# Editing a nanobody against a bacterial HNH endonuclease

The site on this bacterial HNH endonuclease posed a mixed chemical problem. Made mostly of loops, it set aromatic and aliphatic side chains among charged and polar ones, so a binder had to cover greasy surface without stranding polar groups away from water. Nothing was tested in the laboratory: all structures and binding outcomes were computed.

Target sequence: MSNFDNQQVKRVSEFVQKYMRDNKIDKMSADECAEILASNGILSNTVGPKPGFNFRQMLRDGRDGIIDLVDGAYQVRPKAKWIIFNNPNKKTSP

Starting nanobody (VHH): QVQLVESGGGVVQTGDSLMLSCTVSGHTFSSNPMGWFRQTPRKQREFVAAILPGGSITIYGNSVKGRFTVSRDNAKNMVYLRMNSLKPEDTAVYFCAVGRKNSPILELPKSYAYWGQGTQVTVSS

Co-folded model of the target and the binder:
Amino acid sequence: MSNFDNQQVKRVSEFVQKYMRDNKIDKMSADECAEILASNGILSNTVGPKPGFNFRQMLRDGRDGIIDLVDGAYQVRPKAKWIIFNNPNKKTSP
Amino acid sequence: QVQLVESGGGVVQTGDSLMLSCTVSGHTFSSNPMGWFRQTPRKQREFVAAILPGGSITIYGNSVKGRFTVSRDNAKNMVYLRMNSLKPEDTAVYFCAVGRKNSPILELPKSYAYWGQGTQVTVSS
């Protein structure tokens, strides 16, 4: 069971993708995403033992199939760091 | 019914270039990552390349980085692998595959839902 739902995943996904498009960023680390999400009131970055834990838990829950995966989130190989890629075909949220 | 059909394989010489094509039919997968894998007898399937939705972000296995280029044409529902500077070690059956939307680990074969039958590439010394 996840502390997140698919509406939160959708909000997170749309915000991160818009941020990357607006700033012409190709990819972001999980820690970078966690910081911008918290700075904009989308997802708290103070949950758990260190910054980035909350966003990475959302990523892990998506990988485990409990919720939808954050858009653009990939690991190249097992246990690699998470990278969130800009997906230019995704729709822009207002 | 989803089908992936690879083409463009053959016998080439060391140093040659070759382009593989993958035609996907039965559904449109413009929102899915697409991958290329290869396999030799007695070895596990090796990750070669992946291309993310939208077509501008590509990922390569270490053994092919700098030599191979993956691309996609979502309008034609096709994926391509251009292979330059081929070596005998590149000899394998090459498979294209459709990635699952919720399986983020691109090098793992189990992240891919549909597979082609494969096309043989043989690189002579």

Residues are numbered sequentially along each chain, not by an antibody scheme. Every edit was made in the binder, and each design was compared with the parent, the best design up to that point.

At the start, binder CDR3 residues P104 to L108 lay along target Y74 to P78, with backbone hydrogen bonds to target Q75 and V76. The binder's CDR1 reached target Y74, and its CDR2 met target Y74, V76 and F85.

## 1. N32F

Binder N32, in CDR1, had no lasting contact with the target. Judged against the parent, the N32F variant's predicted hold was firmer, and the edit was carried forward. F32 formed no lasting contact either, so the interface did not explain the gain.

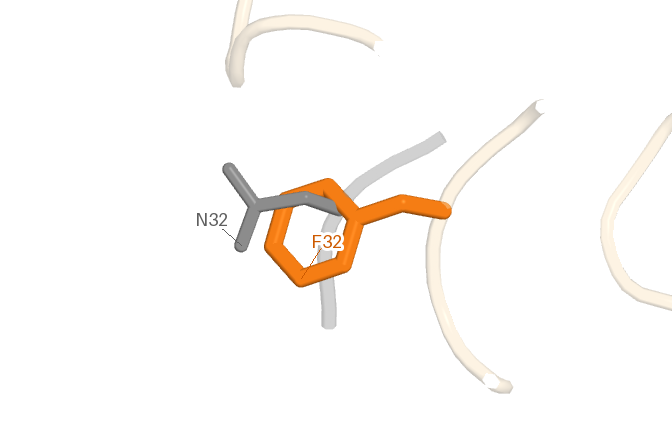
Binder edit N32F, with no target residue near enough to draw; close-ups show the old side chain in gray, the new in orange and target residues in blue. The close-ups each come from a single predicted structure, whose polar contacts are dashed; the text counts only contacts that most of the models share.

## 2. S103D+I105F

In CDR3, S103 grazed target L69, while I105 rested against target R63, Q75, R77 and P78. The binder with S103D+I105F was predicted to be a far weaker hit, and the parent stayed.

D103 brushed target L69 and Y74, and F105 kept the isoleucine's partners. Binder L106 gained contact with target V76 but lost its backbone hydrogen bond to Q75, while binder P33 and I59 lost target Y74 and V76, respectively. Either the bulky ring or the new charge may have displaced the loop.

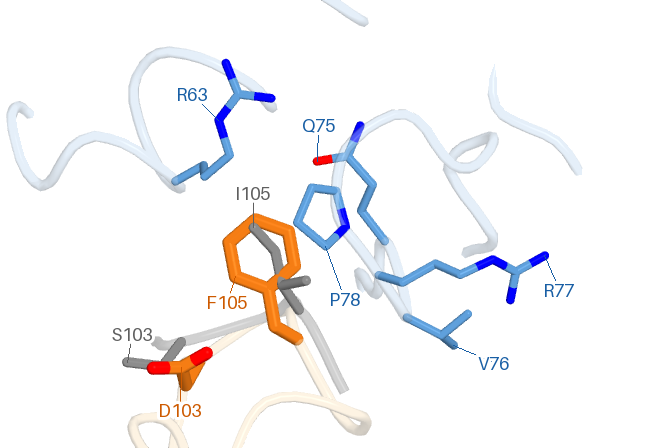
S103D+I105F, with target R63, Q75, V76, R77 and P78.

## 3. P104V

Binder P104 nestled among target R63, L69, Y74 and W82, and its backbone hydrogen-bonded to target Q75. P104V sharply reduced predicted binding and was discarded. The variant could not be placed reliably on the target. Proline's compact ring restrains the backbone, and branched valine probably reproduced neither its fit nor that restraint.

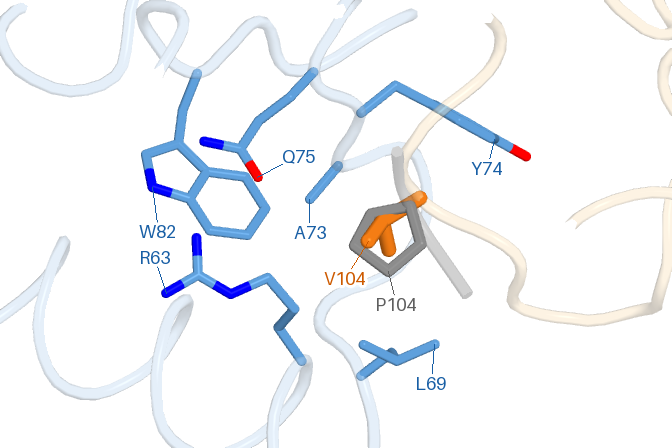
P104V, with target R63, L69, A73, Y74, Q75 and W82.

## 4. S56N+S103V

S56, in CDR2, had no persistent partner, and S103 only skimmed target L69. The modelled hold of S56N+S103V was far looser than that of the parent, which was retained. No dependable binding arrangement emerged, leaving no contacts to interpret. Both designs that replaced S103 had fared badly, but each carried a second edit.

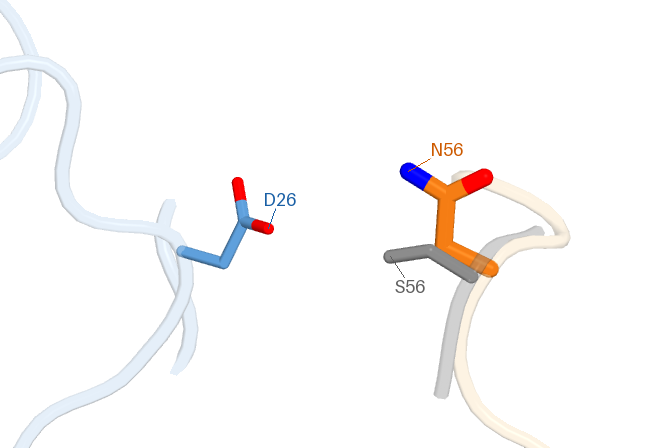
S56N, with target D26.

## 5. G55V+I59V

In CDR2, G55 made no regular contact, and I59 lay against target V76. The binder with G55V+I59V was a stronger predicted hit and became the parent. V55 reached target D26, while the shorter V59 still met target V76. Added surface or a neater hydrophobic fit could have helped, but the edits were not tested separately.

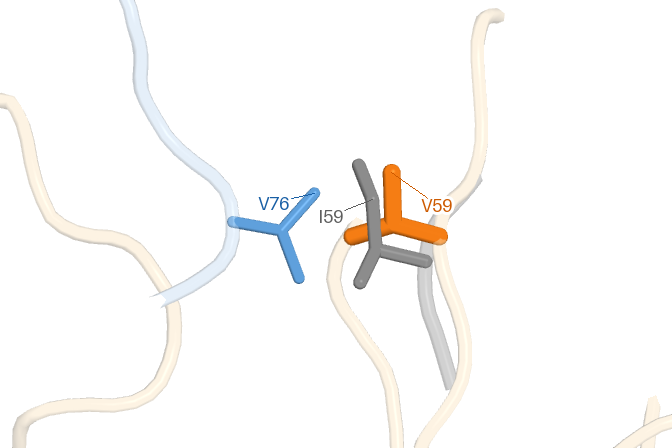
I59V, with target V76.

## 6. P33V+L52I

Binder P33, in CDR1, touched target Y74, and L52, in CDR2, touched both Y74 and F85. P33V+L52I improved computed binding, and both edits were kept. V33 and I52 retained the same partners, and binder F32 now reached target S93. These β-branched side chains may have fitted the aromatic rings better, although neither could be credited alone.

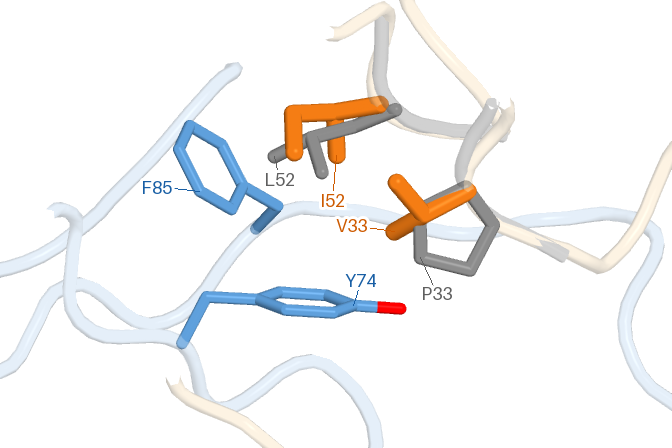
P33V+L52I, with target Y74 and F85.

## 7. P104A

Binder P104 still contacted target R63, L69, Y74 and W82 and hydrogen-bonded to Q75. Against the parent, the P104A variant's predicted hold was looser, and proline stayed.

A104 preserved the hydrogen bond and the contacts with target R63 and W82, but no longer reached L69 or Y74. Binder N102 also lost target L69, and binder F32 lost target S93. Alanine apparently fitted but left space unfilled; its loss was milder than valine's, suggesting that shape mattered more than hydrophobic bulk.

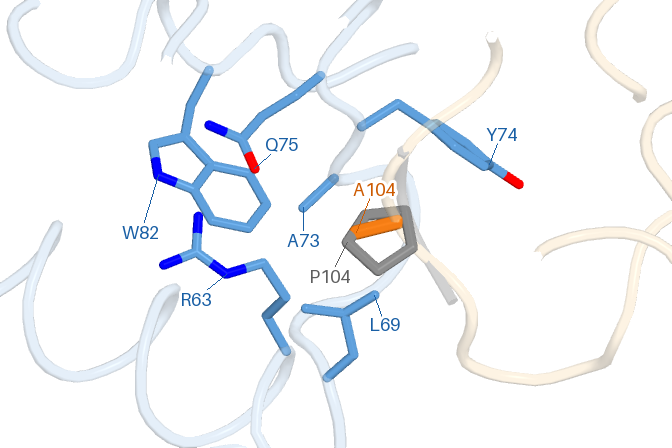
P104A, with target R63, L69, A73, Y74, Q75 and W82.

## 8. F32N+V55G

These edits restored two starting residues. Binder F32 had been lying against target S93 and P94, and V55 lightly against target D26 and N86. The binder with F32N+V55G was predicted to be a comparable hit, so the parent kept F32 and V55.

Neither N32 nor G55 held a contact. The lost interactions therefore seemed dispensable in this background, despite the earlier gains, unless the two edits offset each other.

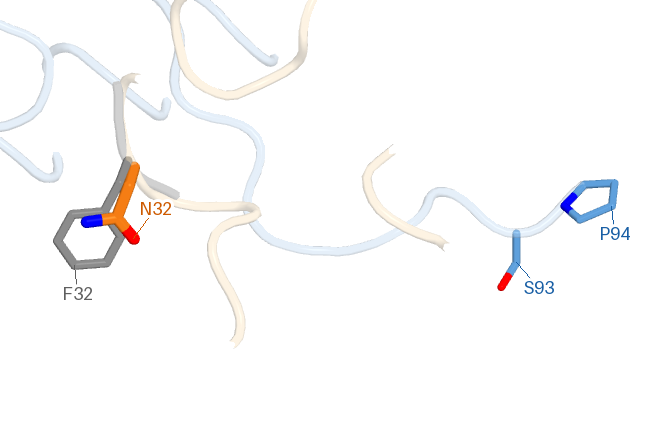
F32N, with target S93 and P94.

## 9. P53L

Binder P53, in CDR2, sat against target N87. P53L improved predicted binding and was carried forward. L53 itself had no stable target contact. Instead, binder F32 lost target S93 and gained N87, while binder I52 lost target Y74. The benefit was probably indirect, perhaps because removing proline let CDR2 and the neighboring CDR1 settle differently.

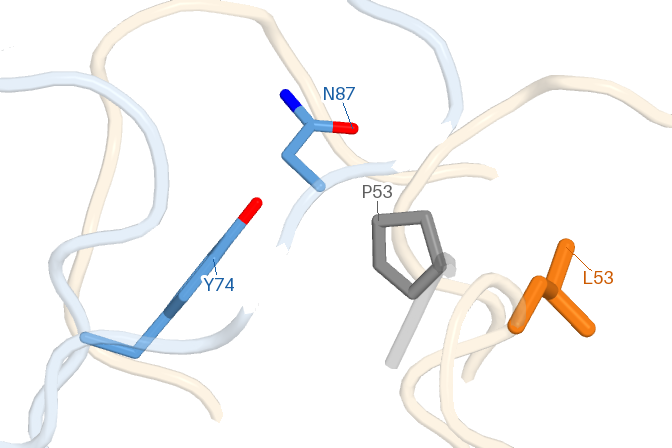
P53L, with target Y74 and N87.

## 10. I52F+E107Q

Binder I52 touched target F85. In CDR3, E107 lay along target V76 and R77, with a backbone hydrogen bond to V76. The I52F+E107Q variant's computed hold was looser than the parent's, and it was dropped.

F52 reached target Y74 as well as F85, and Q107 kept the glutamate's contacts. Removing a negative charge beside target R77 may have cost attraction, although no salt bridge had been seen there. Crowding by the larger ring was also possible.

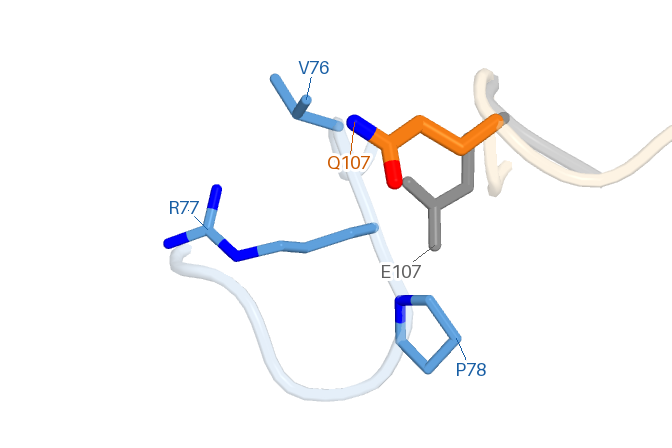
E107Q, with target V76, R77 and P78.

## 11. N102V+I105T

In CDR3, N102 contacted target L69, and I105 contacted target R63, R77 and P78. The binder with N102V+I105T was a much weaker predicted hit, leaving the parent in place.

V102 lost target L69, and T105 lost target R63. Threonine is shorter and more polar than isoleucine, and may have covered the hydrocarbon parts of the arginines less well. The edit at 102 could equally have contributed.

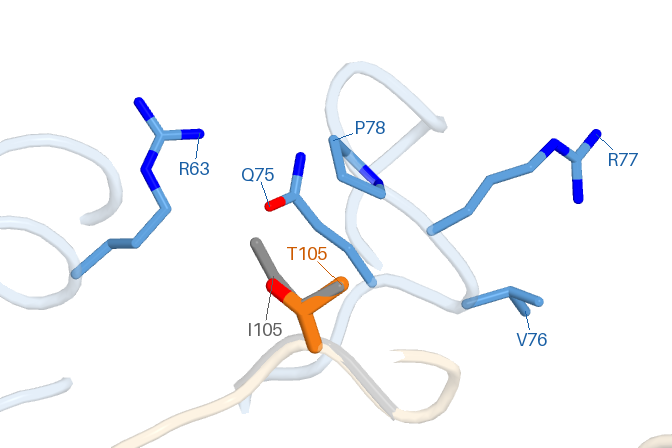
I105T, with target R63, Q75, V76, R77 and P78.

## 12. F32L+I57D

Binder F32 now spanned target G72, Y74, N87 and P88, while I57, in CDR2, touched target F85. F32L+I57D did essentially nothing to predicted binding and was not adopted.

L32 retained only target Y74 and N87. D57 stayed against target F85 and formed a salt bridge with target K27. The charge pair may have compensated for lost nonpolar contact, or both changes may have mattered little, as exposed salt bridges compete with water.

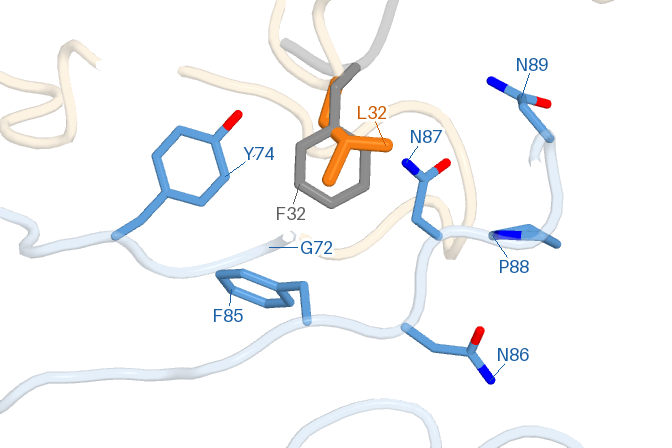
F32L, with target G72, Y74, F85, N86, N87, P88 and N89.

## 13. S31N+I57M

S31, in CDR1, had no consistent partner, and I57 leaned on target F85. The modelled hold of S31N+I57M was far looser than the parent's, and neither edit was kept. N31 stayed clear of the target, while M57 touched target K27 as well as F85. The contacts did not account for so large a loss, and the responsible edit remained unknown.

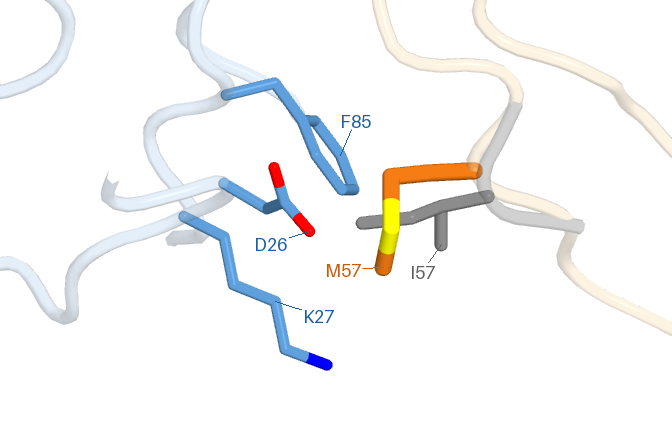
I57M, with target D26, K27 and F85.

## 14. S30G

Binder S30, in CDR1, did not engage the target. The binder with S30G was a comparable hit in the prediction, and the parent stood. G30 made only a glancing contact with target N89, suggesting that the serine side chain had contributed little.

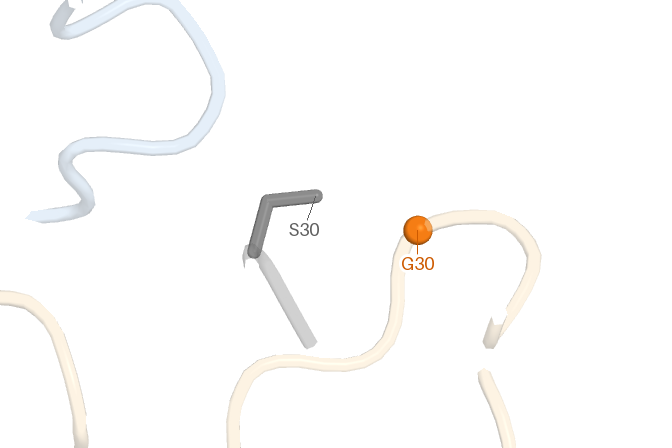
S30G, with the old binder laid onto the new pose and no target residue near enough to draw.

## 15. I105L

Binder I105 lay against target R63, R77 and P78. I105L greatly reduced predicted binding, so isoleucine remained.

L105 kept those partners and added target Q75, but binder L108 lost target P78. Leucine has the same composition as isoleucine and branches one carbon farther from the backbone. This isolated edit thus pointed to a strict shape requirement, consistent with the losses in the designs carrying F105 or T105.

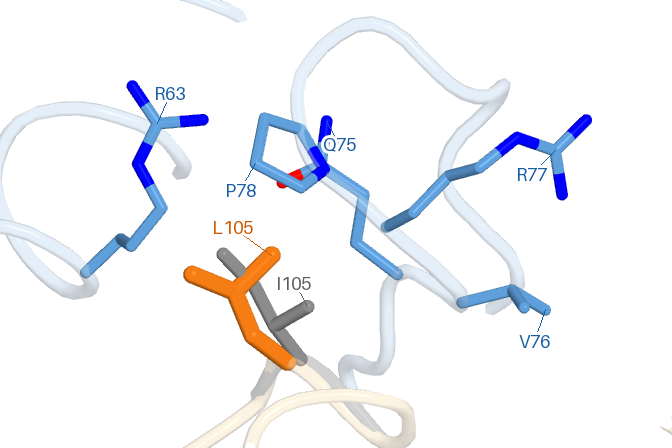
I105L, with target R63, Q75, V76, R77 and P78.

## 16. V33L

Binder V33 rested on target Y74. Judged against the parent, the V33L variant's predicted hold was much looser, and valine was retained. L33 still touched target Y74, and binder I52 regained contact with it. Since proline and valine had both been accommodated, the longer leucine probably crowded the tyrosine or nearby binder residues.

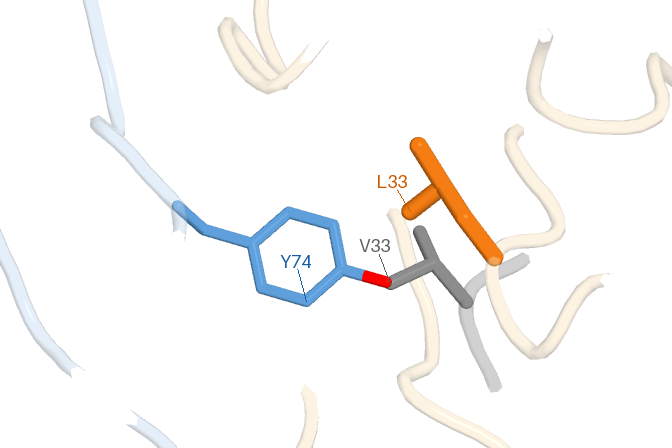
V33L, with target Y74.

## 17. S30Q

Binder S30 again began without a lasting partner. The binder with S30Q was predicted to be a comparable hit, and the parent was unchanged. Q30 found no partner either. Together with the glycine result, this suggested a tolerant position outside the interface.

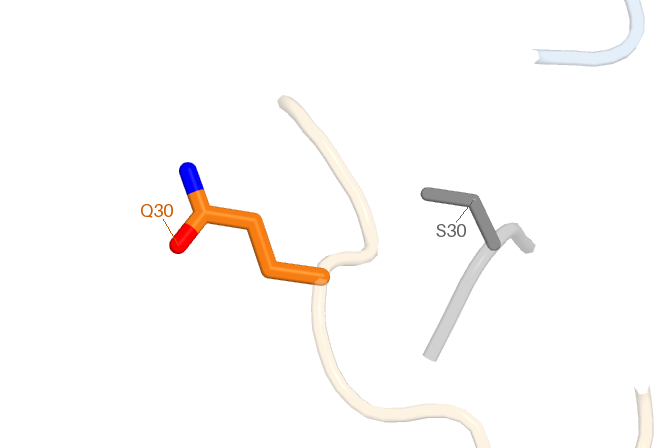
S30Q, with the old binder laid onto the new pose and no target residue near enough to draw.

## The best design and the target's preferences

Design 9 was the best overall, carrying N32F+P33V+L52I+P53L+G55V+I59V. Its predicted binding was far better than that of the starting nanobody, and its interface was modelled with confidence.

Final sequence: QVQLVESGGGVVQTGDSLMLSCTVSGHTFSSFVMGWFRQTPRKQREFVAAIILGVSITVYGNSVKGRFTVSRDNAKNMVYLRMNSLKPEDTAVYFCAVGRKNSPILELPKSYAYWGQGTQVTVSS

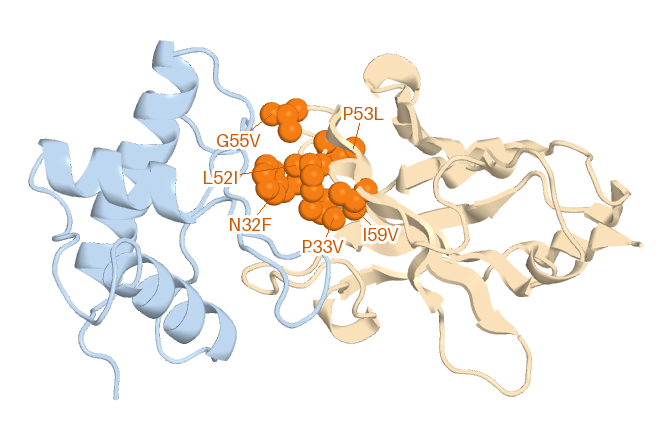
The final complex, with the target in pale blue, the binder in pale orange and side chains that differ from the start as orange spheres.

The predictions favored leaving the binder's CDR3 intact, as every design that edited it lost ground. Its backbone hydrogen-bonded to target Q75 through P104 and L106, and to target V76 through E107. Proline was preferred at binder 104, against target R63, L69, Y74 and W82, and isoleucine at 105, against target R63, R77 and P78. Binder N102, L106 and L108 completed the surface at target L69, Y74/V76 and P78, respectively. Support for N102, S103 and the charge of E107 came only from paired edits.

Around this core, the predictions favored compact aliphatic side chains: binder V33 on target Y74, I52 on target F85 and V59 on target V76. Leucine was better than proline at binder 53, apparently indirectly. The rim seemed more permissive: binder 30 accepted glycine or glutamine, and paired edits at 32 and 55, or 32 and 57, made little difference, although S31N+I57M was very costly.

The predictions argued against replacing P104, altering the branching of I105 or lengthening V33 to leucine. At these positions, they favored an exact fit over simply touching more of the target.